# Fitting a nanobody to a fructose-family PTS IIA protein

The surface this nanobody covers is made of helices, loops and a little strand, with hydrophobic side chains lying among polar and charged ones. It belongs to the IIA component of a fructose-subfamily phosphotransferase system (PTS) from Bacillota.

The target sequence is: MNIQEYISKDCVTFQLQADKKEAALKEMAELLYQAGKVKNLSLYLKAVEERELEYTTGIGGGIAIPHGKSATVPHACIAFGKSETGIAWNSLDEKPVYCVFMLAIPEHEDETHLDMLSTLARKLMHQEVQEALLQANDIDTFYQAIE

The starting nanobody is: EVQLLESGGGEVQPGGSLRLSCAASGFIFRLYVMSWYRQAPGKQREWVSTIKPGGSTDYAESVKGRFTISRDNAKNTLYLQMSSLRAEDTAVYYCAALFILRLRGDYPPESDYEYWGQGTLVTVKP

In silico complex, binder last:
Amino acid sequence: MNIQEYISKDCVTFQLQADKKEAALKEMAELLYQAGKVKNLSLYLKAVEERELEYTTGIGGGIAIPHGKSATVPHACIAFGKSETGIAWNSLDEKPVYCVFMLAIPEHEDETHLDMLSTLARKLMHQEVQEALLQANDIDTFYQAIE
Amino acid sequence: EVQLLESGGGEVQPGGSLRLSCAASGFIFRLYVMSWYRQAPGKQREWVSTIKPGGSTDYAESVKGRFTISRDNAKNTLYLQMSSLRAEDTAVYYCAALFILRLRGDYPPESDYEYWGQGTLVTVKP
Repeated sequence: MNIQEYISKDCVTFQLQADKKEAALKEMAELLYQAGKVKNLSLYLKAVEERELEYTTGIGGGIAIPHGKSATVPHACIAFGKSETGIAWNSLDEKPVYCVFMLAIPEHEDETHLDMLSTLARKLMHQEVQEALLQANDIDTFYQAIE
Repeated sequence: EVQLLESGGGEVQPGGSLRLSCAASGFIFRLYVMSWYRQAPGKQREWVSTIKPGGSTDYAESVKGRFTISRDNAKNTLYLQMSSLRAEDTAVYYCAALFILRLRGDYPPESDYEYWGQGTLVTVKP
């Protein structure tokens, strides 16, 4: 799976404004909505928030992978947001999150959901990828970092 | 390819001890919830114990105080230290793994676990 195919440049921000997890989830969902990737913002955001309440998506290394499955998502996609100041996410390593990858999944794509989460997590836990993401400030260097 | 390989089973007298190991490969072990299940002959498989990536643990009532689950993330290995063994503990013991991003609530049902070992037999003599 090529992660870049799922991340439109319209779904990337290097200046995530939120300073708290709830606001970050909303800001990321709005990014997907404004890009036309989710058809109903509040239904999609509710699915993401309900998932996050079950257990943290902060996997360590400054990375969170919040996600939601919703009938309002026509095609699987990913949004990326970078925080300069860090966001408390109750991560597994108890450190702030700086790189947020929000995964939007169609309702009927359970097997695709599992593959995307695992593939994304495996790539993002490489220290070289984490360091490249921290240095990326434009779309080209971002795509290069996750290549 | 994911592998979970249990070892450490065998025959033991009542009151004895065994230590089970589960060697994991093919996935990022430290991101997985790990559990032990067991299945006695003719019975349904039952939950024994769970350990989360952060180290929190939980136990079935029938094994509390006798069994200790632990993990070594550097060695990608899950353990079950069993003591004060009883005839009722005779079973095939399985390790199971669930990717932490798929965890829903504190207590995942058996059907949520993605990977299973082939099991190791523990026999406690009558």

All structures here are predicted, and each binding outcome is computed from their interfaces rather than measured. Residues are numbered sequentially along each chain, without an antibody scheme. Each mutant is made from, and compared with, the working design, meaning the best so far. Its changes are carried forward only if predicted affinity is higher.

## CDR1 and the center of CDR3

What happens when the nanobody takes I28V, L31S and L103G together? Predicted affinity is lower. V28 keeps the contact with target M125 but loses target R122, while S31 gains a hydrogen bond to the backbone of target I59. Position 103 only grazes the target before and after. All three side chains shrink and the pose shifts, so no single change can be blamed.

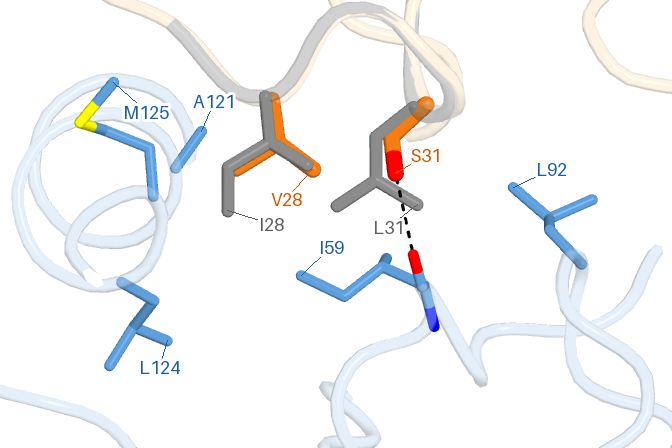
I28V and L31S near target I59, L92 and M125, with the old binder laid onto the new pose, old side chains in gray, new ones in orange and target residues in blue. Dashes in these pictures mark polar contacts in a single prediction; the text counts only contacts that most of the models share.

How do I28M, L31D and L101F fare? They give far lower predicted affinity. In the working design, L101 nestles against target T57, I59, I65 and L117. A rigid ring may fit that site poorly, and aspartate at 31 would bring charge near hydrophobic residues. The mutant has no reliable pose against which to check either idea.

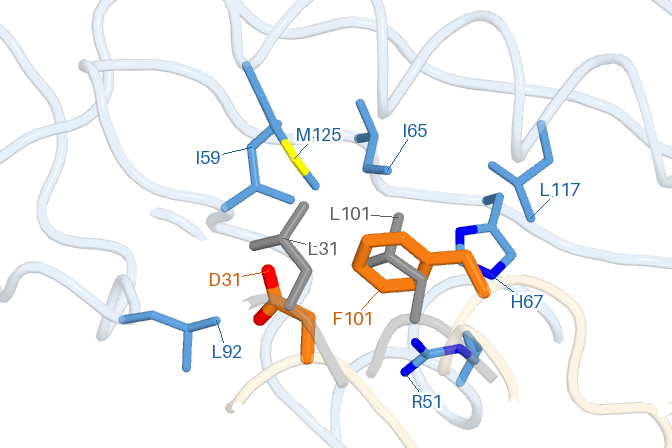
L101F and L31D, with target I59, I65, H67, L92 and L117.

What about F99L, I100F and Y107R? Predicted affinity is higher, and all three enter the working design. L99 still meets target L117 and S118 but no longer A121. Where I100 rested only on target Y55, F100 also reaches T56, T57, I59 and L92, and its backbone hydrogen-bonds to target R51. Position 107 makes no lasting contact either way. The contacts point toward position 100, although the changes are not separated.

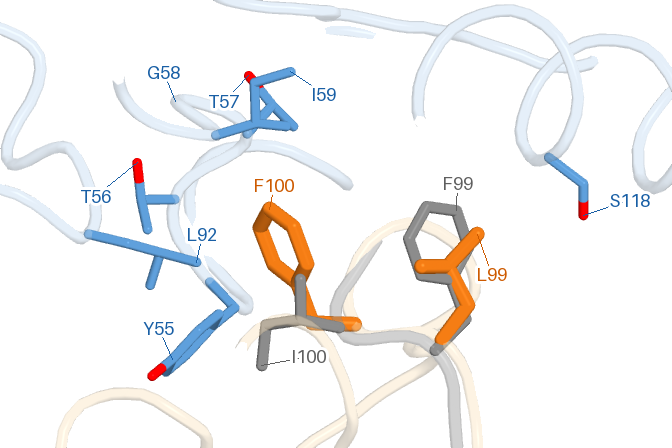
I100F and F99L, with target Y55, T57, I59, L92 and S118.

Where does F100V alone lead? It leads to higher predicted affinity, so valine is kept. V100 retains the backbone bond to target R51 and the contact with Y55 but gives up the ring's other partners, while binder L31 now leans on target I59. The smaller residue may let its neighbors settle better. A wider reach at one position need not improve the whole interface.

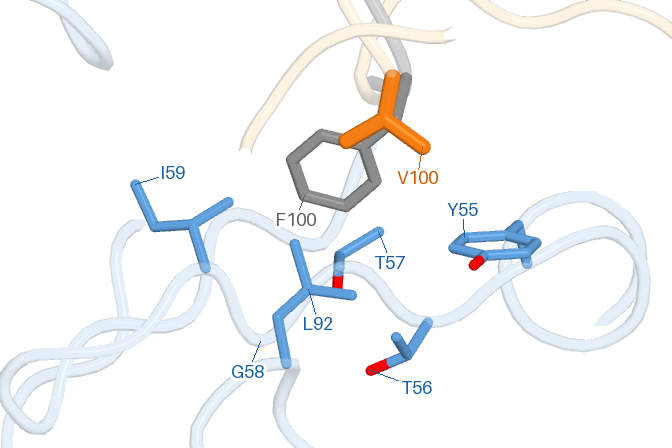
F100V, with target Y55, T56, T57, I59 and L92.

Does R102S make a difference? Predicted affinity stays about the same, and the working design keeps arginine. R102 lies against target L114 and L117 and hydrogen-bonds to S118, whereas serine merely brushes the two leucines. Those arginine contacts appear to add little overall, perhaps because holding a long, flexible side chain still has its own cost.

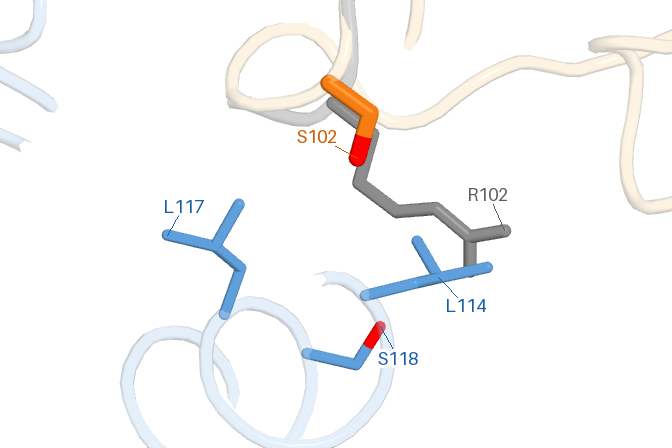
R102S, with target L114, L117 and S118.

What comes of R30F, L99S and G105H? Predicted affinity is far lower. F30 trades a hydrogen bond to the backbone of target I59 for packing against Y55, T57, I59 and L92. S99 loses leucine's hold on target L117 and S118, and H105 loses glycine's backbone bond to target E54. The pose shifts, and binder K52 and P53 leave target Y55. The new hydrophobic contacts seem not to repay these losses.

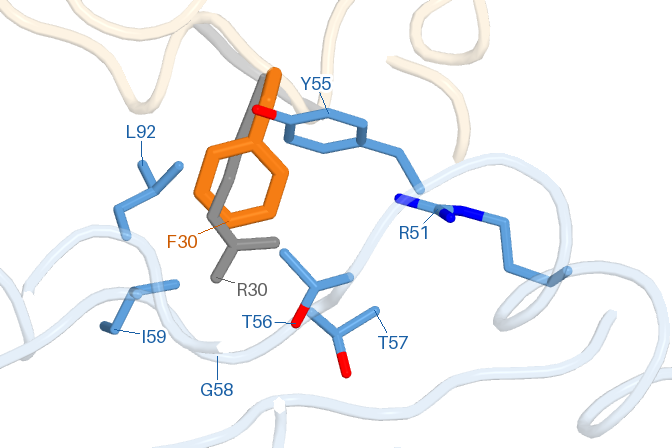
R30F near target Y55, T57, I59 and L92, with the old binder laid onto the new pose.

How much does L101M matter on its own? This mutant's predicted affinity is much lower. L101 sits among target T57, I59, I65, H67 and L117, with backbone hydrogen bonds to R51 and H67. Methionine keeps only I59 and L117, and the bonds disappear. Both residues are hydrophobic and similar in size, so leucine's particular shape probably seats the side chain and positions the backbone with it.

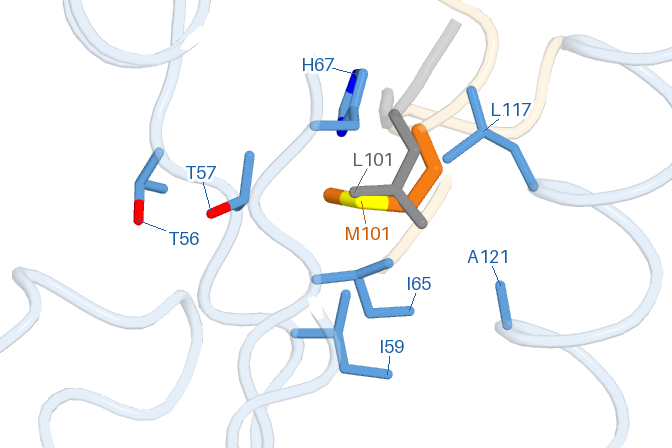
L101M, with target T57, I59, I65, H67 and L117.

And if L99P is paired with L103N? The result is far lower predicted affinity, with no dependable pose. Beforehand, L99 touches target L117 and S118, and L103 rests on target Y55. Proline may distort the loop, and polar asparagine may be a poorer partner for the tyrosine ring.

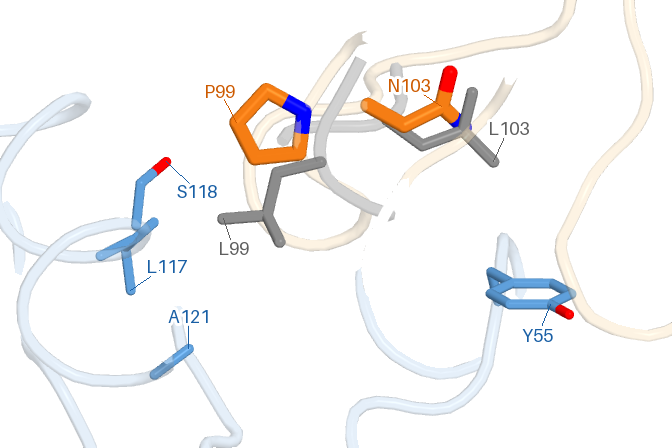
L99P and L103N, with target Y55, L117, S118 and A121.

## CDR2 and the neighboring CDR3 contacts

What do G54L and Y115F do? Together they give higher predicted affinity, and both are carried forward. Binder position 54 keeps its backbone hydrogen bond to target Y55, and its new side chain meets target L92. Position 115 has no stable contact with either ring. The leucine-to-leucine contact is the likelier cause, since it could shield hydrophobic surface from water.

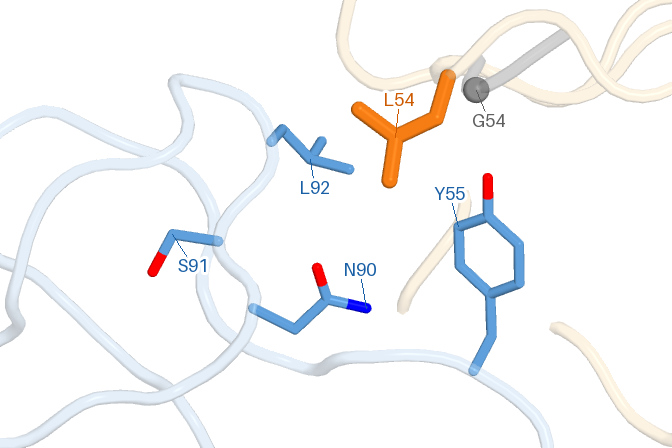
G54L, with target Y55, N90, S91 and L92.

How does the design respond to L31I, L101I and G105F? Its predicted affinity is far lower. I31 swaps target I59 for L92, and I101 loses both target I59 and the backbone bonds to R51 and H67. F105 only skims target E54, to which glycine was bonded. Binder D106 now bonds to that glutamate, and binder E114 forms a salt bridge with target R122, but these gains apparently fall short.

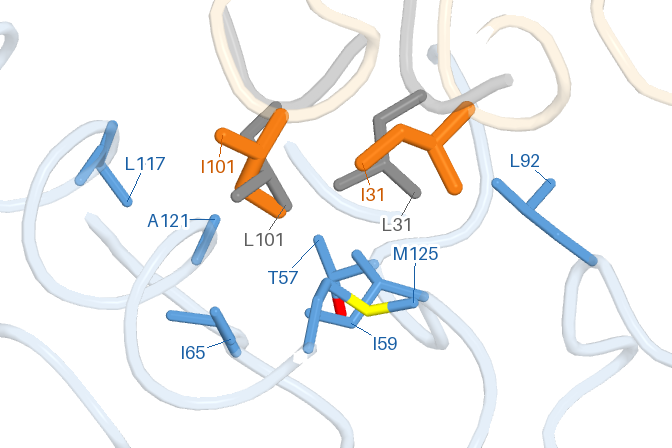
L101I and L31I, with target I59, I65, L92, L117 and M125.

What follows from K52L, L101W and L103D? Predicted affinity is much lower, and the binder cannot be placed with confidence. Tryptophan may be too bulky for the site L101 occupies. K52 and L103 both lie against target Y55 in the working design, so that patch may be disturbed too.

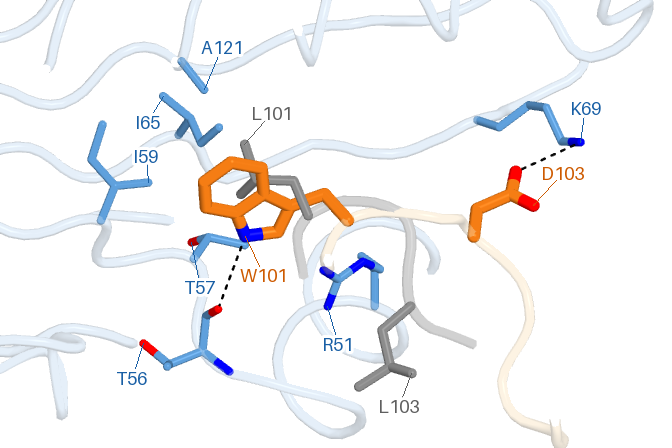
L101W and L103D, with target R51, T57, I59 and I65.

Where do L99R, V100I and L101V leave the design? They leave it with far lower predicted affinity and no trustworthy pose. The original stretch spans target S118, Y55 and the hydrophobic site around I65, while bonding to R51 and H67. Valine at 101 may be too short to fill that site, though the neighboring changes could also contribute.

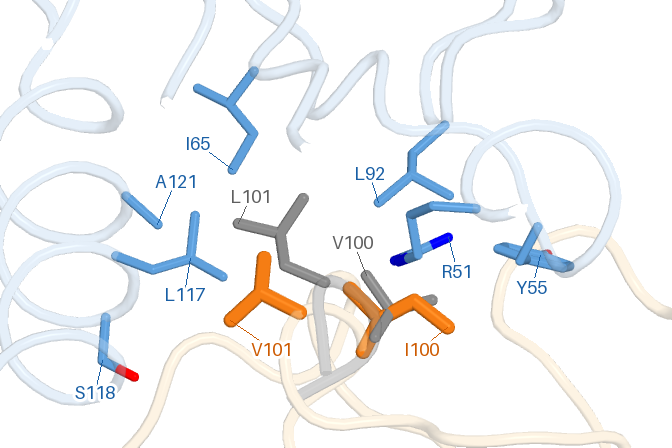
L101V and V100I, with target R51, Y55, I65 and L117.

What is the effect of L99I, L101F and R104N? Predicted affinity comes out far lower. I99 still meets target S118, and N104 gives up only a faint touch on target E54. F101 contacts target I59, I65 and A121 but loses T57, L117 and the bonds to R51 and H67. Binder L103 and G105 lose their backbone bonds as well, suggesting that a misfit can spread along the loop.

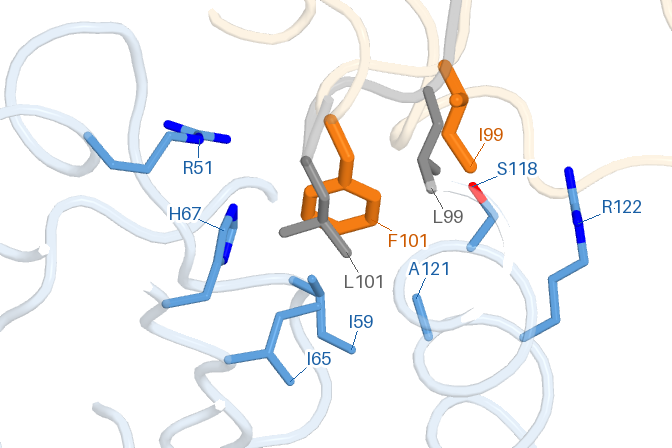
L101F and L99I, with target I59, I65, H67, S118 and A121.

What if L54G is combined with R102S? Predicted affinity is lower. G54 keeps the backbone bond to target Y55 but loses L92, and S102 loosens the contact with target L114. Since R102S alone made little difference in an earlier working design, losing the leucine at 54 is the more probable cause.

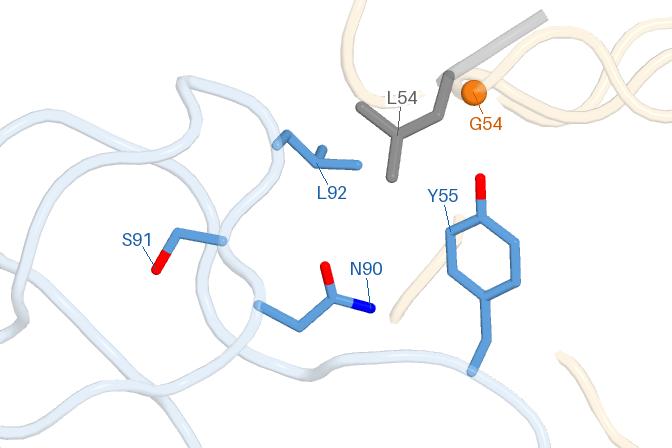
L54G, with target Y55, N90, S91 and L92.

How do L54V and V100P turn out? Much lower predicted affinity results, and the pose is uncertain. Valine may not reach target L92 as L54 does. Proline restricts the backbone just where V100 bonds to target R51, which could bend the loop away. The pair cannot tell us which matters more.

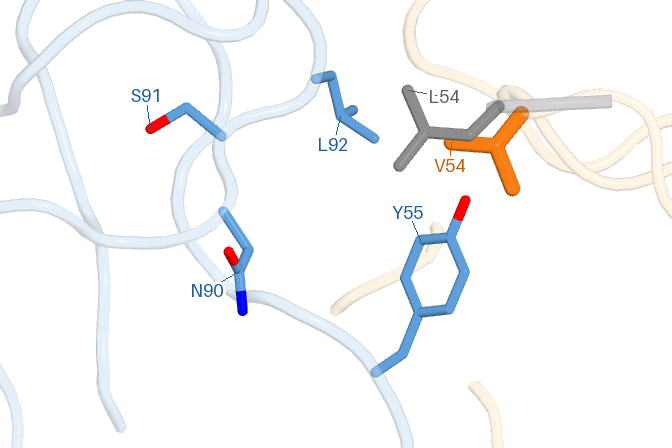
L54V, with target Y55, N90, S91 and L92.

## The rim of the interface

What does R30K bring? Predicted affinity is essentially unchanged, so arginine stays. Either residue makes only glancing contact with target L92 and M125, and the change preserves the positive charge, which probably explains the indifference.

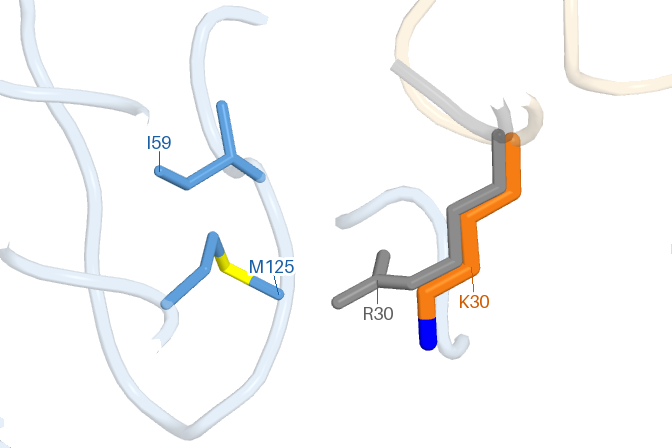
R30K, with target I59 and M125.

How do L103Y and R104K compare with the working design? Predicted affinity is about level, and neither is adopted. Y103 preserves leucine's backbone bond to target R51 and its contact with Y55, while K104 grazes target E54 as arginine did. Binder G105 loses its bond to that glutamate, which suggests the bond is dispensable here.

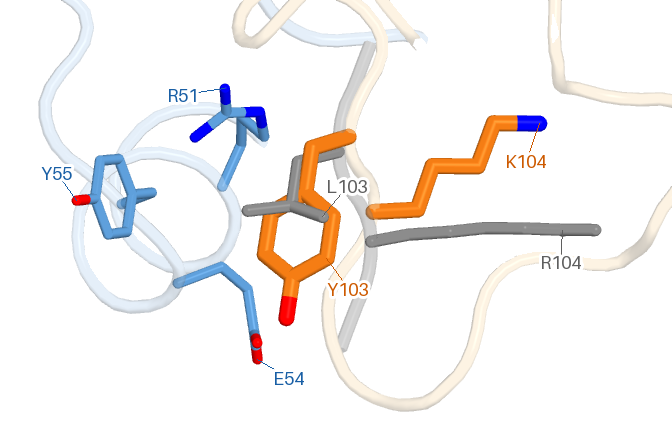
L103Y and R104K, with target R51, E54 and Y55.

## The interface as a whole

The best design carries G54L, F99L, I100V, Y107R and Y115F. Its predicted affinity is far higher than that of the starting nanobody, and its interface is modelled with confidence.

Its sequence is: EVQLLESGGGEVQPGGSLRLSCAASGFIFRLYVMSWYRQAPGKQREWVSTIKPLGSTDYAESVKGRFTISRDNAKNTLYLQMSSLRAEDTAVYYCAALLVLRLRGDRPPESDYEFWGQGTLVTVKP

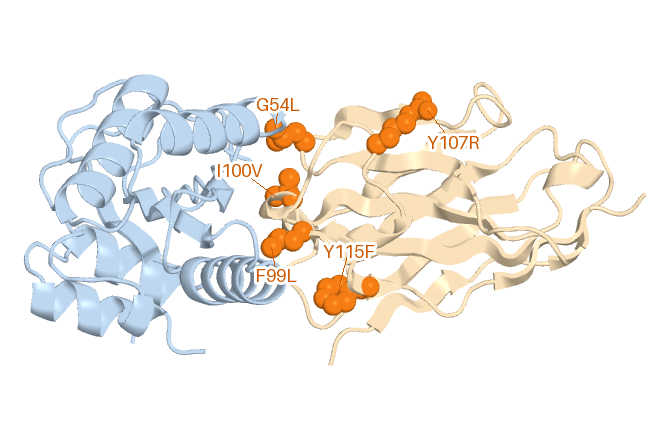
The whole final complex, with the target in pale blue, the binder in pale orange and side chains that differ from the start as orange spheres.

Above all, the predictions favor leucine at binder position 101, seated among target T57, I59, I65, H67 and L117, with its backbone bonded to R51 and H67. Every mutant replacing it has far lower predicted affinity, although only methionine is tested alone. Next door at 100, compact valine is favored over phenylalanine.

Target Y55 gathers binder K52, P53, V100 and L103, and tyrosine also appears acceptable at 103. Leucine at binder position 54 seems useful for covering target L92. Binder I28 and L31 supply hydrophobic contact with target M125, and binder L99 lies against target S118. There is more freedom at binder positions 30 and 104, which accept lysine, and at 102, which accepts serine.

The predictions argue against reshaping position 101 and, less directly, against proline at 99 or 100, polar residues at 99, small polar or acidic residues at 31 or 103, and bulky replacements for G105. These latter warnings all come from mutants with several changes. Overall, they favor side chains that preserve the fit of the CDR3 backbone over those that simply reach more of the target.